The target was Holliday junction resolvase.

Target sequence: MKILSLDLSTKSSGYAVFEDEKLIDYGVIKSTDEDLLVRGNYMAEFVRLLCEKYGKFDLVGIEELKVLSNQATLVKLAQVQGMVLRELKDQEVKFVMPTVWRKKFKLNGKRADAKAKAIELCGELGYEVECDDDAEAILLGIYFQKGLTRKP

Starting minibinder: QRRVRFEVDVPADSDDPDERRLFREFVRAIMRVAVEAERGSVQIIRKGPGGGLVVIIITRDPPDAGERYLDEAERLVEEYRRRLRRLRQ

Co-folded model of the target and the binder:
Amino acid sequence: MKILSLDLSTKSSGYAVFEDEKLIDYGVIKSTDEDLLVRGNYMAEFVRLLCEKYGKFDLVGIEELKVLSNQATLVKLAQVQGMVLRELKDQEVKFVMPTVWRKKFKLNGKRADAKAKAIELCGELGYEVECDDDAEAILLGIYFQKGLTRKP
Amino acid sequence: QRRVRFEVDVPADSDDPDERRLFREFVRAIMRVAVEAERGSVQIIRKGPGGGLVVIIITRDPPDAGERYLDEAERLVEEYRRRLRRLRQ
Repeated sequence: MKILSLDLSTKSSGYAVFEDEKLIDYGVIKSTDEDLLVRGNYMAEFVRLLCEKYGKFDLVGIEELKVLSNQATLVKLAQVQGMVLRELKDQEVKFVMPTVWRKKFKLNGKRADAKAKAIELCGELGYEVECDDDAEAILLGIYFQKGLTRKP
Repeated sequence: QRRVRFEVDVPADSDDPDERRLFREFVRAIMRVAVEAERGSVQIIRKGPGGGLVVIIITRDPPDAGERYLDEAERLVEEYRRRLRRLRQ
């Protein structure tokens, strides 16, 4: 069973790949280009390259967009997600609300505390991460993996 | 596991469409190196007028794999710089 998880954002996105319950790949794609379309295209291209490398996943798991009071930010996130989803047209994609998966790891507090805890949890699992983005992508992937292997 | 950090200062800030396309092609090639290296990470960071690019490549066994990915990244940087100079002639 092969799973790709994506923690997408407008400037820094994390990914993780699991095969048979083992983390086999993970990382971060960042860009500080001022143009959202340029940043989104970099993230979409990286995802396309992941799909070239690994082929078809049994699941691609993505954090669902949360309703935000700032509509401009929500629109930007949706545009980047749309660019990435284009590259996932041949994949089985599922979304999960942030509150649902974050609760499983007790990441549902203040943003700064949740980021630090995500990094700490990955360290406890023996994974060397660069930042909160790849840490959260790993934890998100663990969430989806358990969802597929839950006992009846 | 070996962690290899590859950081270069390459021109990345241009209004010329051909130079922007060349830079995007270069970044795509570097992304491929990172993806093939497993646990690769790519940061495209602008460091003022000169620009900059940070690539972090983490490789597994065998130990010489890191040298292959670093050599390929360096080749891509040299190719990018050469092609950019040609465009600016």

All structures and binding outcomes here were computed predictions, not measurements.

The first step, p.Ile56Thr, scored level with the starting design, which remained the incumbent. Ile56, on the binder's third strand, had only grazed target Glu130. Threonine made no lasting contact, while binder Ile58 settled against that glutamate.

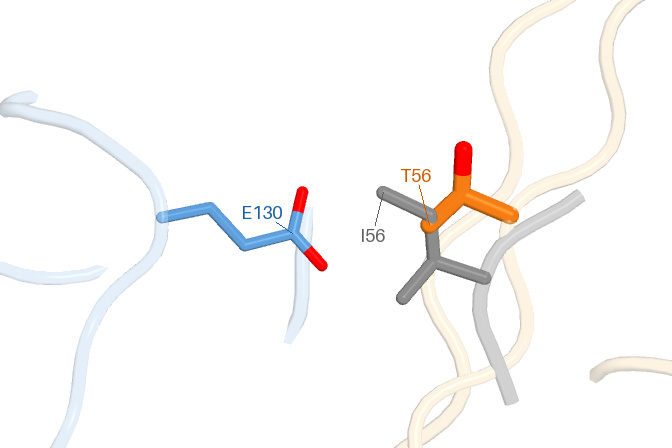
p.Ile56Thr near target Glu130, with the old side chain gray, the new one orange and the target blue. The close-ups each come from a single predicted structure, whose polar contacts are dashed; the description keeps to bonds found in a majority of the models.

p.Arg3Ala left predicted affinity about the same and was not kept. It removed a salt bridge from the binder's first strand to target Glu128, suggesting that this charge pair contributed little.

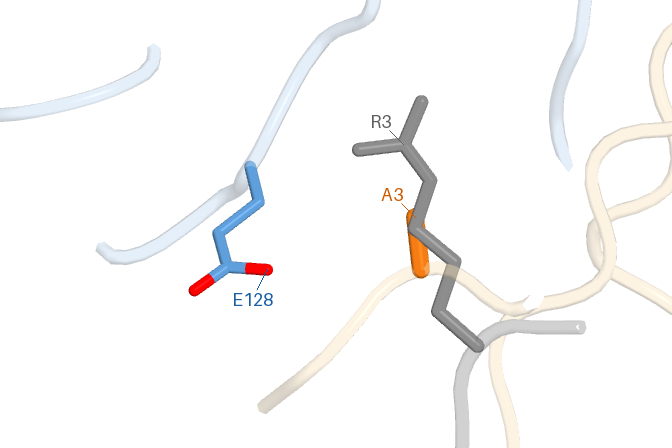
p.Arg3Ala beside target Glu128.

p.Ile44Leu scored above the incumbent and replaced it. On the binder's second strand, both isomers paired through backbone hydrogen bonds with target Lys30 and Thr32 and rested against Tyr42. Leucine gave up contact with target Ser31, while binder Ile45 reached target Thr32 and binder Arg60 reached target Tyr26 and Glu128. Moving the side-chain branch away from the backbone may have let the strand sit better.

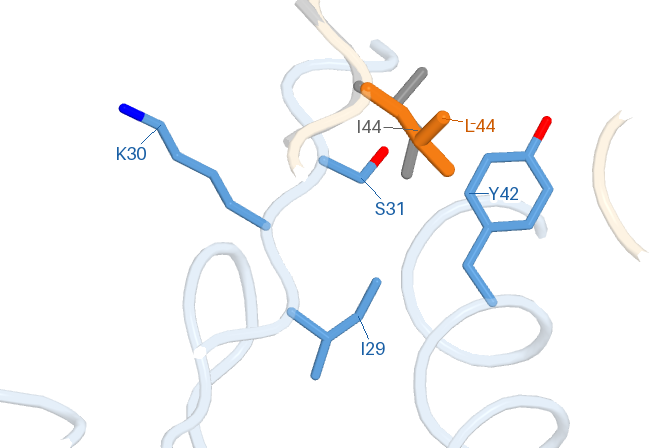
p.Ile44Leu with target Ile29, Lys30, Ser31 and Tyr42.

With p.Val27Ile/p.Met31Leu, the modelled interaction got stronger, and both first-helix mutations were carried forward. The larger Ile27 still met target Tyr42. Leu31 retained target Glu45 but lost methionine's contacts with Tyr42 and Phe46. These contacts did not explain the gain, and neither mutation was tested alone.

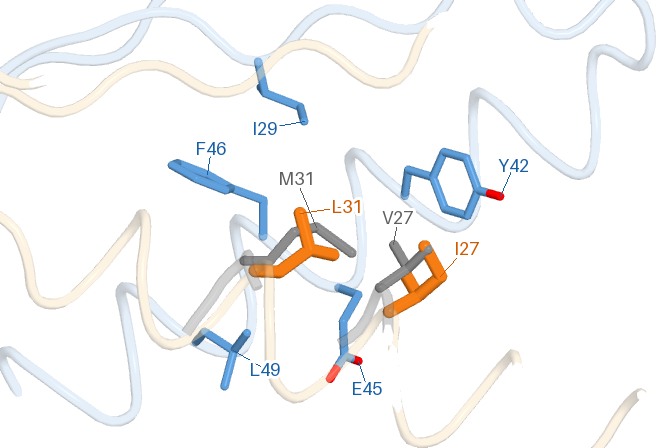
p.Val27Ile/p.Met31Leu facing target Tyr42, Glu45 and Phe46.

p.Val42Phe/p.Ile45Glu scored far below the incumbent and was dropped. On the second strand, Phe42 preserved backbone pairing with target Val28 and Lys30 and contact with Ile29, but lost valine's packing against target Phe46. Glu45 only skimmed target Thr32, where isoleucine had packed. The ring's bulk, the new charge or both could have been responsible.

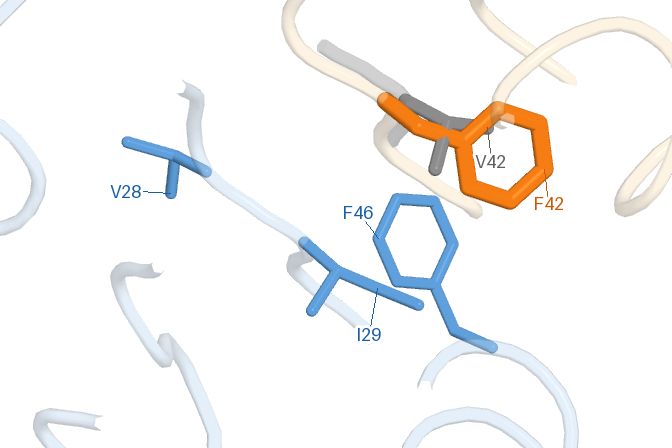
p.Val42Phe among target Val28, Ile29 and Phe46.

p.Arg39Leu/p.Val42Arg gave a far poorer predicted binder and was discarded. Loop residue Arg39 had contacted target Asp25 and Tyr26, and Val42 had nestled against target Ile29 and Phe46. The variant could not be placed reliably, although a long, charged side chain would plausibly clash with valine's hydrophobic surroundings.

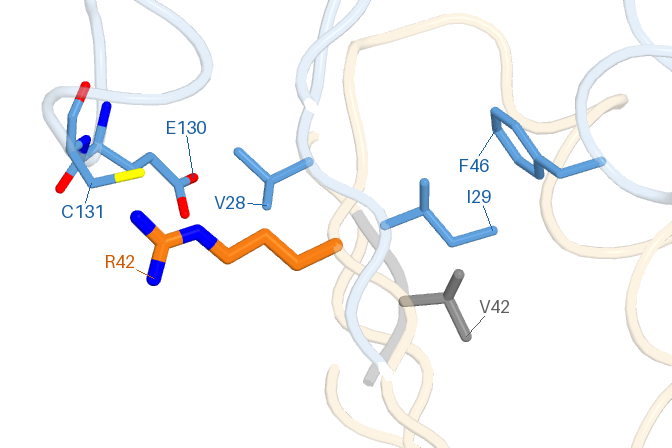
p.Val42Arg near target Val28, Ile29, Phe46 and Glu130.

The next step, p.Ser41His/p.Val42Ala, was computed to be unfavorable and was rejected. On the second strand, histidine leaned on target Glu130 without serine's hydrogen bonds to that residue and Val28. Ala42 hardly reached target Val28 and Ile29, losing the backbone pairing and the Phe46 contact. Alanine may have been too small, though its effect was not isolated.

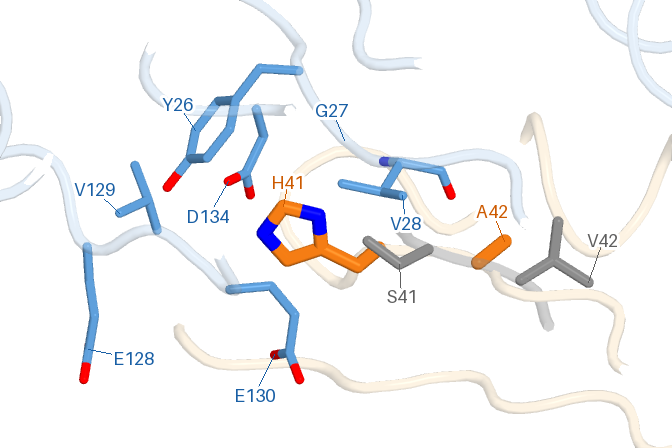
p.Ser41His/p.Val42Ala with target Gly27, Val28 and Glu130.

The reversion p.Leu44Ile was expected to reduce affinity, so leucine stayed. Position 44 kept its backbone pairing and its contact with target Tyr42, but binder Ile45 came away from target Thr32. That contact had arrived with leucine, supporting the idea that side-chain shape here positioned the neighboring residue.

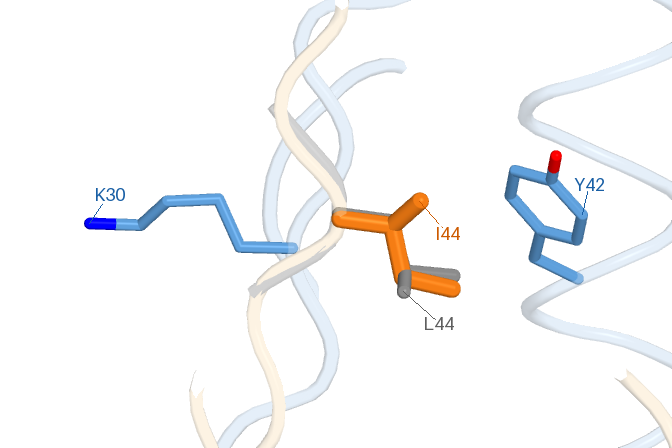
p.Leu44Ile beside target Lys30 and Tyr42.

p.Glu38Gly/p.Leu87Ile was expected to enhance affinity and became the incumbent. Position 87, in the second helix, made no steady target contact, and loop position 38 only brushed the target before and after. Nearby, however, binder Arg39 gained hydrogen bonds to the backbone of target Ile24 and Tyr26, and binder Glu36 gained one to target Lys53, while binder Gly40, Ser41 and Gln43 lost others. Glycine's flexibility, or removal of a negative charge near target Asp25, may have reseated the loop, but the mutations were never separated.

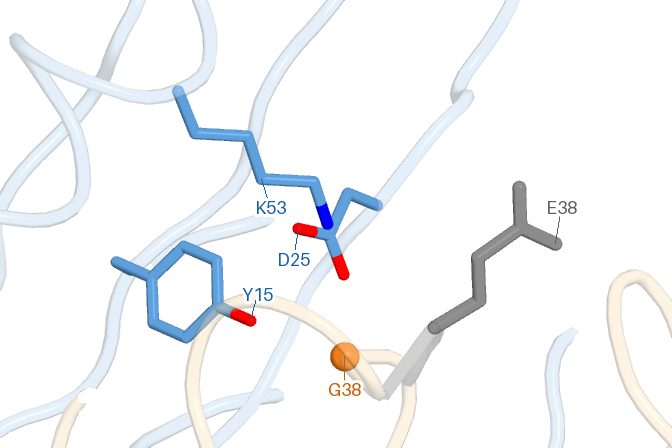
p.Glu38Gly near target Tyr15, Asp25 and Lys53.

On its own, p.Arg39Leu scored about even with the incumbent and was not adopted. Leucine lost the hydrogen bond to target Ile24 but kept the backbone bonds to Asp25 and Tyr26 and lay against both. Although the background had changed, this pointed to Arg42 as the likelier problem in the earlier pair.

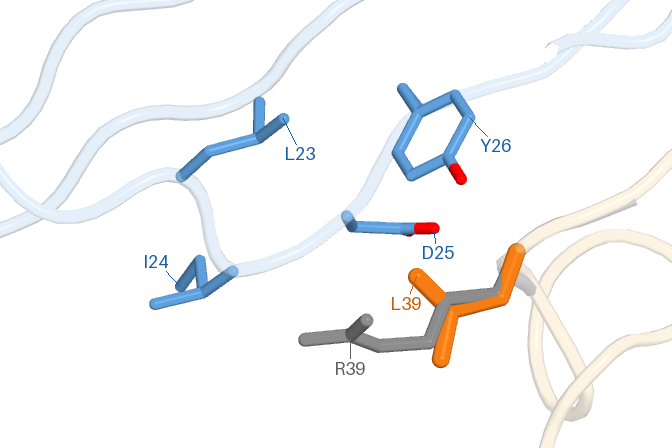
p.Arg39Leu alongside target Ile24, Asp25 and Tyr26.

With p.Val42Trp, the modelled interaction got much weaker, and valine was retained. Tryptophan kept the backbone pairing and touched target Ile29 and Phe46, yet binder Glu36, Ser41 and Ile45 lost contacts with target Lys53, Val28 and Thr32, respectively. Accommodating the large ring probably disturbed the surrounding interface.

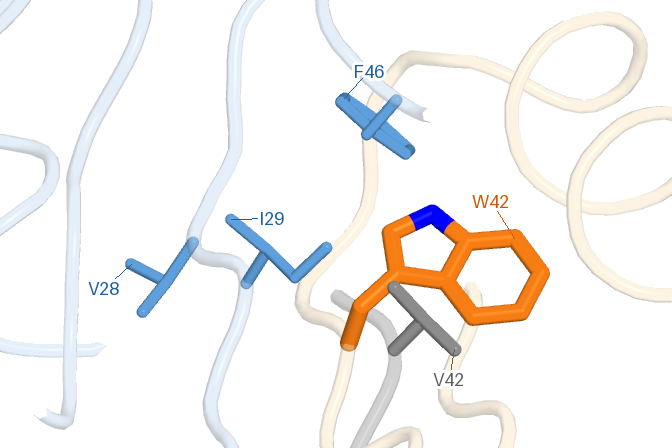
p.Val42Trp among target Val28, Ile29 and Phe46.

p.Arg32Lys was computed to be neutral and was set aside. This first-helix position still rested on target Leu49, but lost both a salt bridge to target Glu52 and a close approach to the like-charged Arg48. The lost attraction and relieved repulsion may have cancelled.

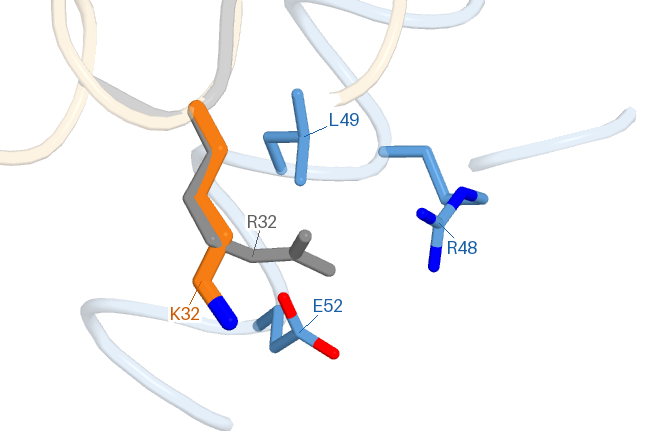
p.Arg32Lys facing target Arg48, Leu49 and Glu52.

p.Leu31Tyr/p.Leu44Ile scored far below the incumbent, which stood. Tyr31 traded target Glu45 for Tyr42 and Phe46, Ile44 lost target Tyr42, and the binder's loop lost backbone pairing with target Tyr26 and Val28. The reversion had already been unfavorable alone, and the bulky tyrosine may have deepened the loss by shifting the helix.

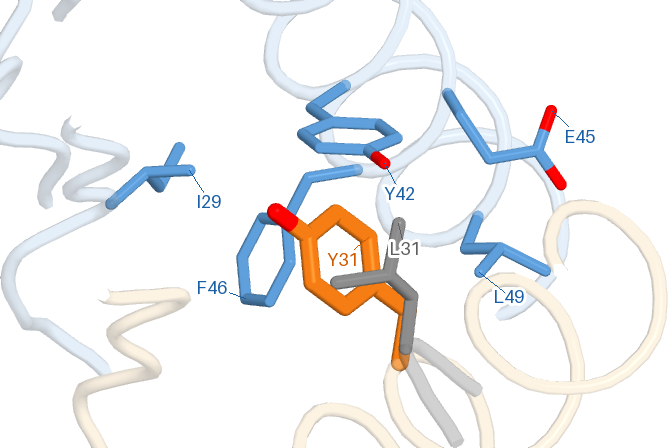
p.Leu31Tyr with target Tyr42, Glu45 and Phe46.

p.Arg39Val/p.Arg60Val made little difference to predicted binding and was not kept. Val39 lay against target Asp25 and Tyr26 but lost hydrogen bonds to Ile24 and Tyr26. On the third strand, Val60 gave up contact with target Glu128 and a salt bridge to Glu130, so charge pairing with this acidic loop again looked dispensable.

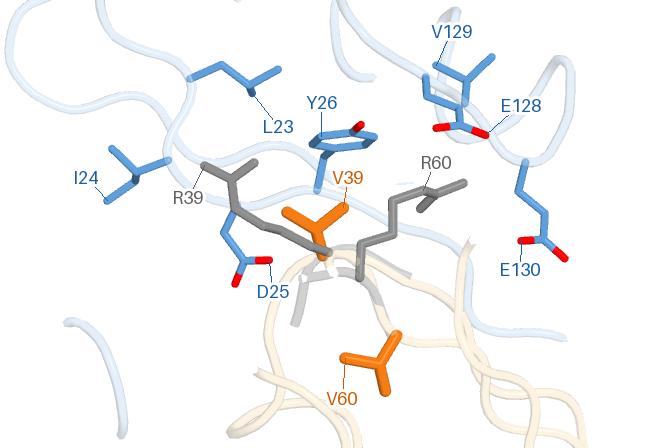
p.Arg39Val/p.Arg60Val near target Asp25, Tyr26, Glu128 and Glu130.

p.Val35Glu was computed to be strongly unfavorable and was rejected. In the first helix, Val35 had sat among target Phe46, Leu49, Leu50 and Lys53, with its backbone hydrogen-bonded to that lysine. No dependable binding arrangement emerged for the variant, probably because burying a carboxylate on this oily patch was too costly.

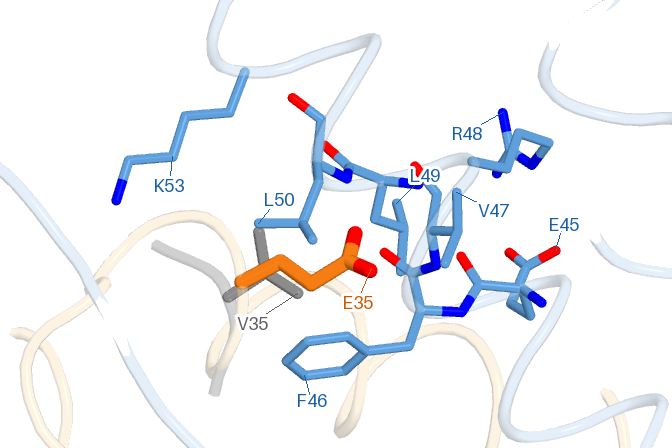
p.Val35Glu overlaid on the earlier design's pose, near target Phe46, Leu49, Leu50 and Lys53.

p.Arg28Ala scored on a par with the incumbent and did not replace it. The first-helix arginine had leaned on target Glu45, whereas alanine only grazed Glu45 and Leu49. Binder Arg46 meanwhile gained packing against target Asp33. A long side chain at position 28 appeared unnecessary.

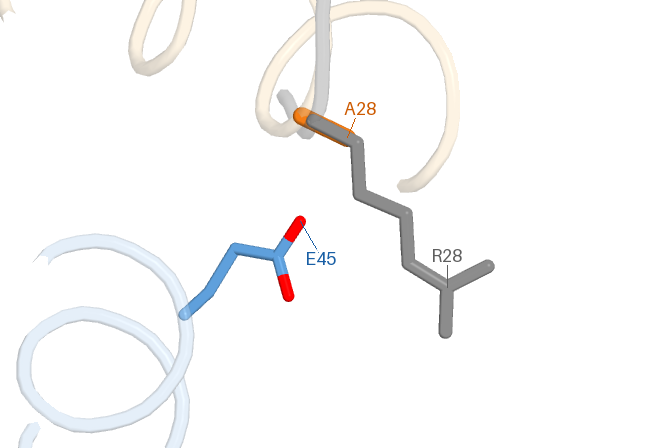
p.Arg28Ala beside target Glu45.

p.Arg32Gln/p.Gln43Ile was expected to reduce affinity sharply and was dropped. Gln32 kept only target Leu49, as the tolerated lysine had. On the second strand, Ile43 still met target Lys30, but binder Ser41 and Val42 lost their packing against target Glu130 and Phe46, respectively. This cast suspicion on Ile43 without establishing it as the cause.

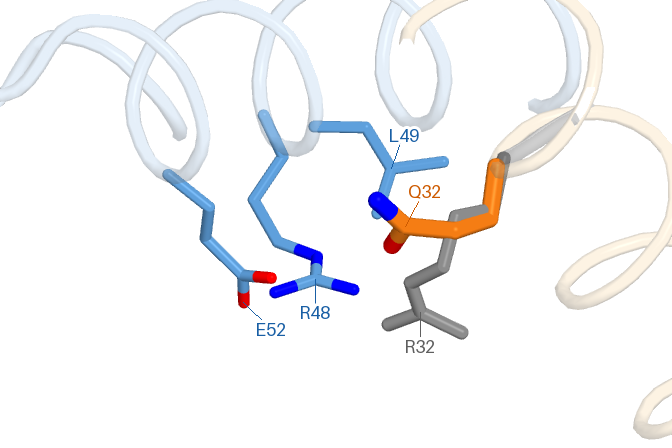
p.Arg32Gln facing target Arg48, Leu49 and Glu52.

p.Val35Lys/p.Gly40Glu produced a much poorer predicted binder and was discarded. Its position on the target was too uncertain to assign contacts. Lysine put a charge where valine had met hydrophobic residues, and glutamate replaced a loop glycine whose backbone had paired with target Tyr26 and Val28. Either could have spoiled the fit.

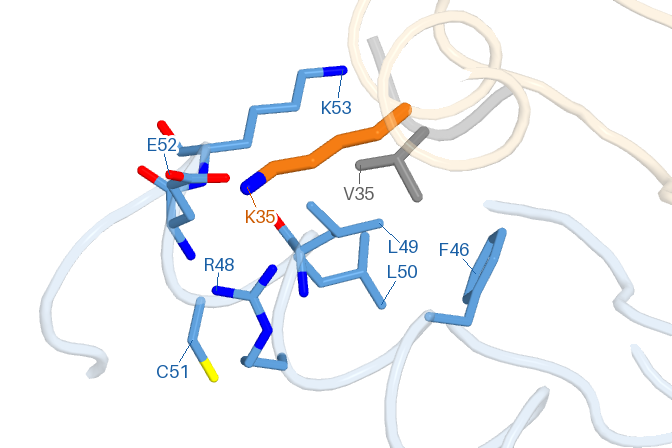
p.Val35Lys overlaid on the earlier design's pose, near target Phe46, Leu49, Leu50 and Lys53.

The best design carried p.Val27Ile/p.Met31Leu/p.Glu38Gly/p.Ile44Leu/p.Leu87Ile and scored far above the start, with a confidently modelled interface.

Final sequence: QRRVRFEVDVPADSDDPDERRLFREFIRAILRVAVEAGRGSVQLIRKGPGGGLVVIIITRDPPDAGERYLDEAERLVEEYRRRLRRIRQ

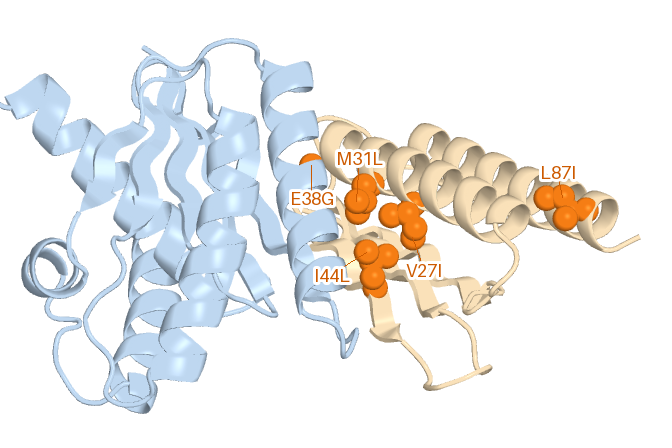
The final complex, with the target pale blue, the binder pale orange and the mutated side chains as orange spheres.

Overall, the predictions favored a binder whose loop and second strand, at positions 39 to 44, paired backbone to backbone with target Tyr26 through Thr32, while its first helix covered target Tyr42, Phe46, Leu49 and Leu50. Modest aliphatic side chains suited this interface: valine at binder positions 35 and 42, leucine at 44, and Ile27 together with Leu31. The preferred loop had glycine at 38 and 40, though neither position was tested alone.

The predictions argued against charge at binder position 35 and against bulk at 42, where every variant lacking valine scored lower. Tyr31 and Ile43 in the binder also warranted caution, on evidence from paired mutations only. The binder's arginines at 3, 28, 32, 39 and 60 could be replaced with little computed effect, suggesting that backbone pairing and a close hydrophobic fit mattered more than the salt bridges tested.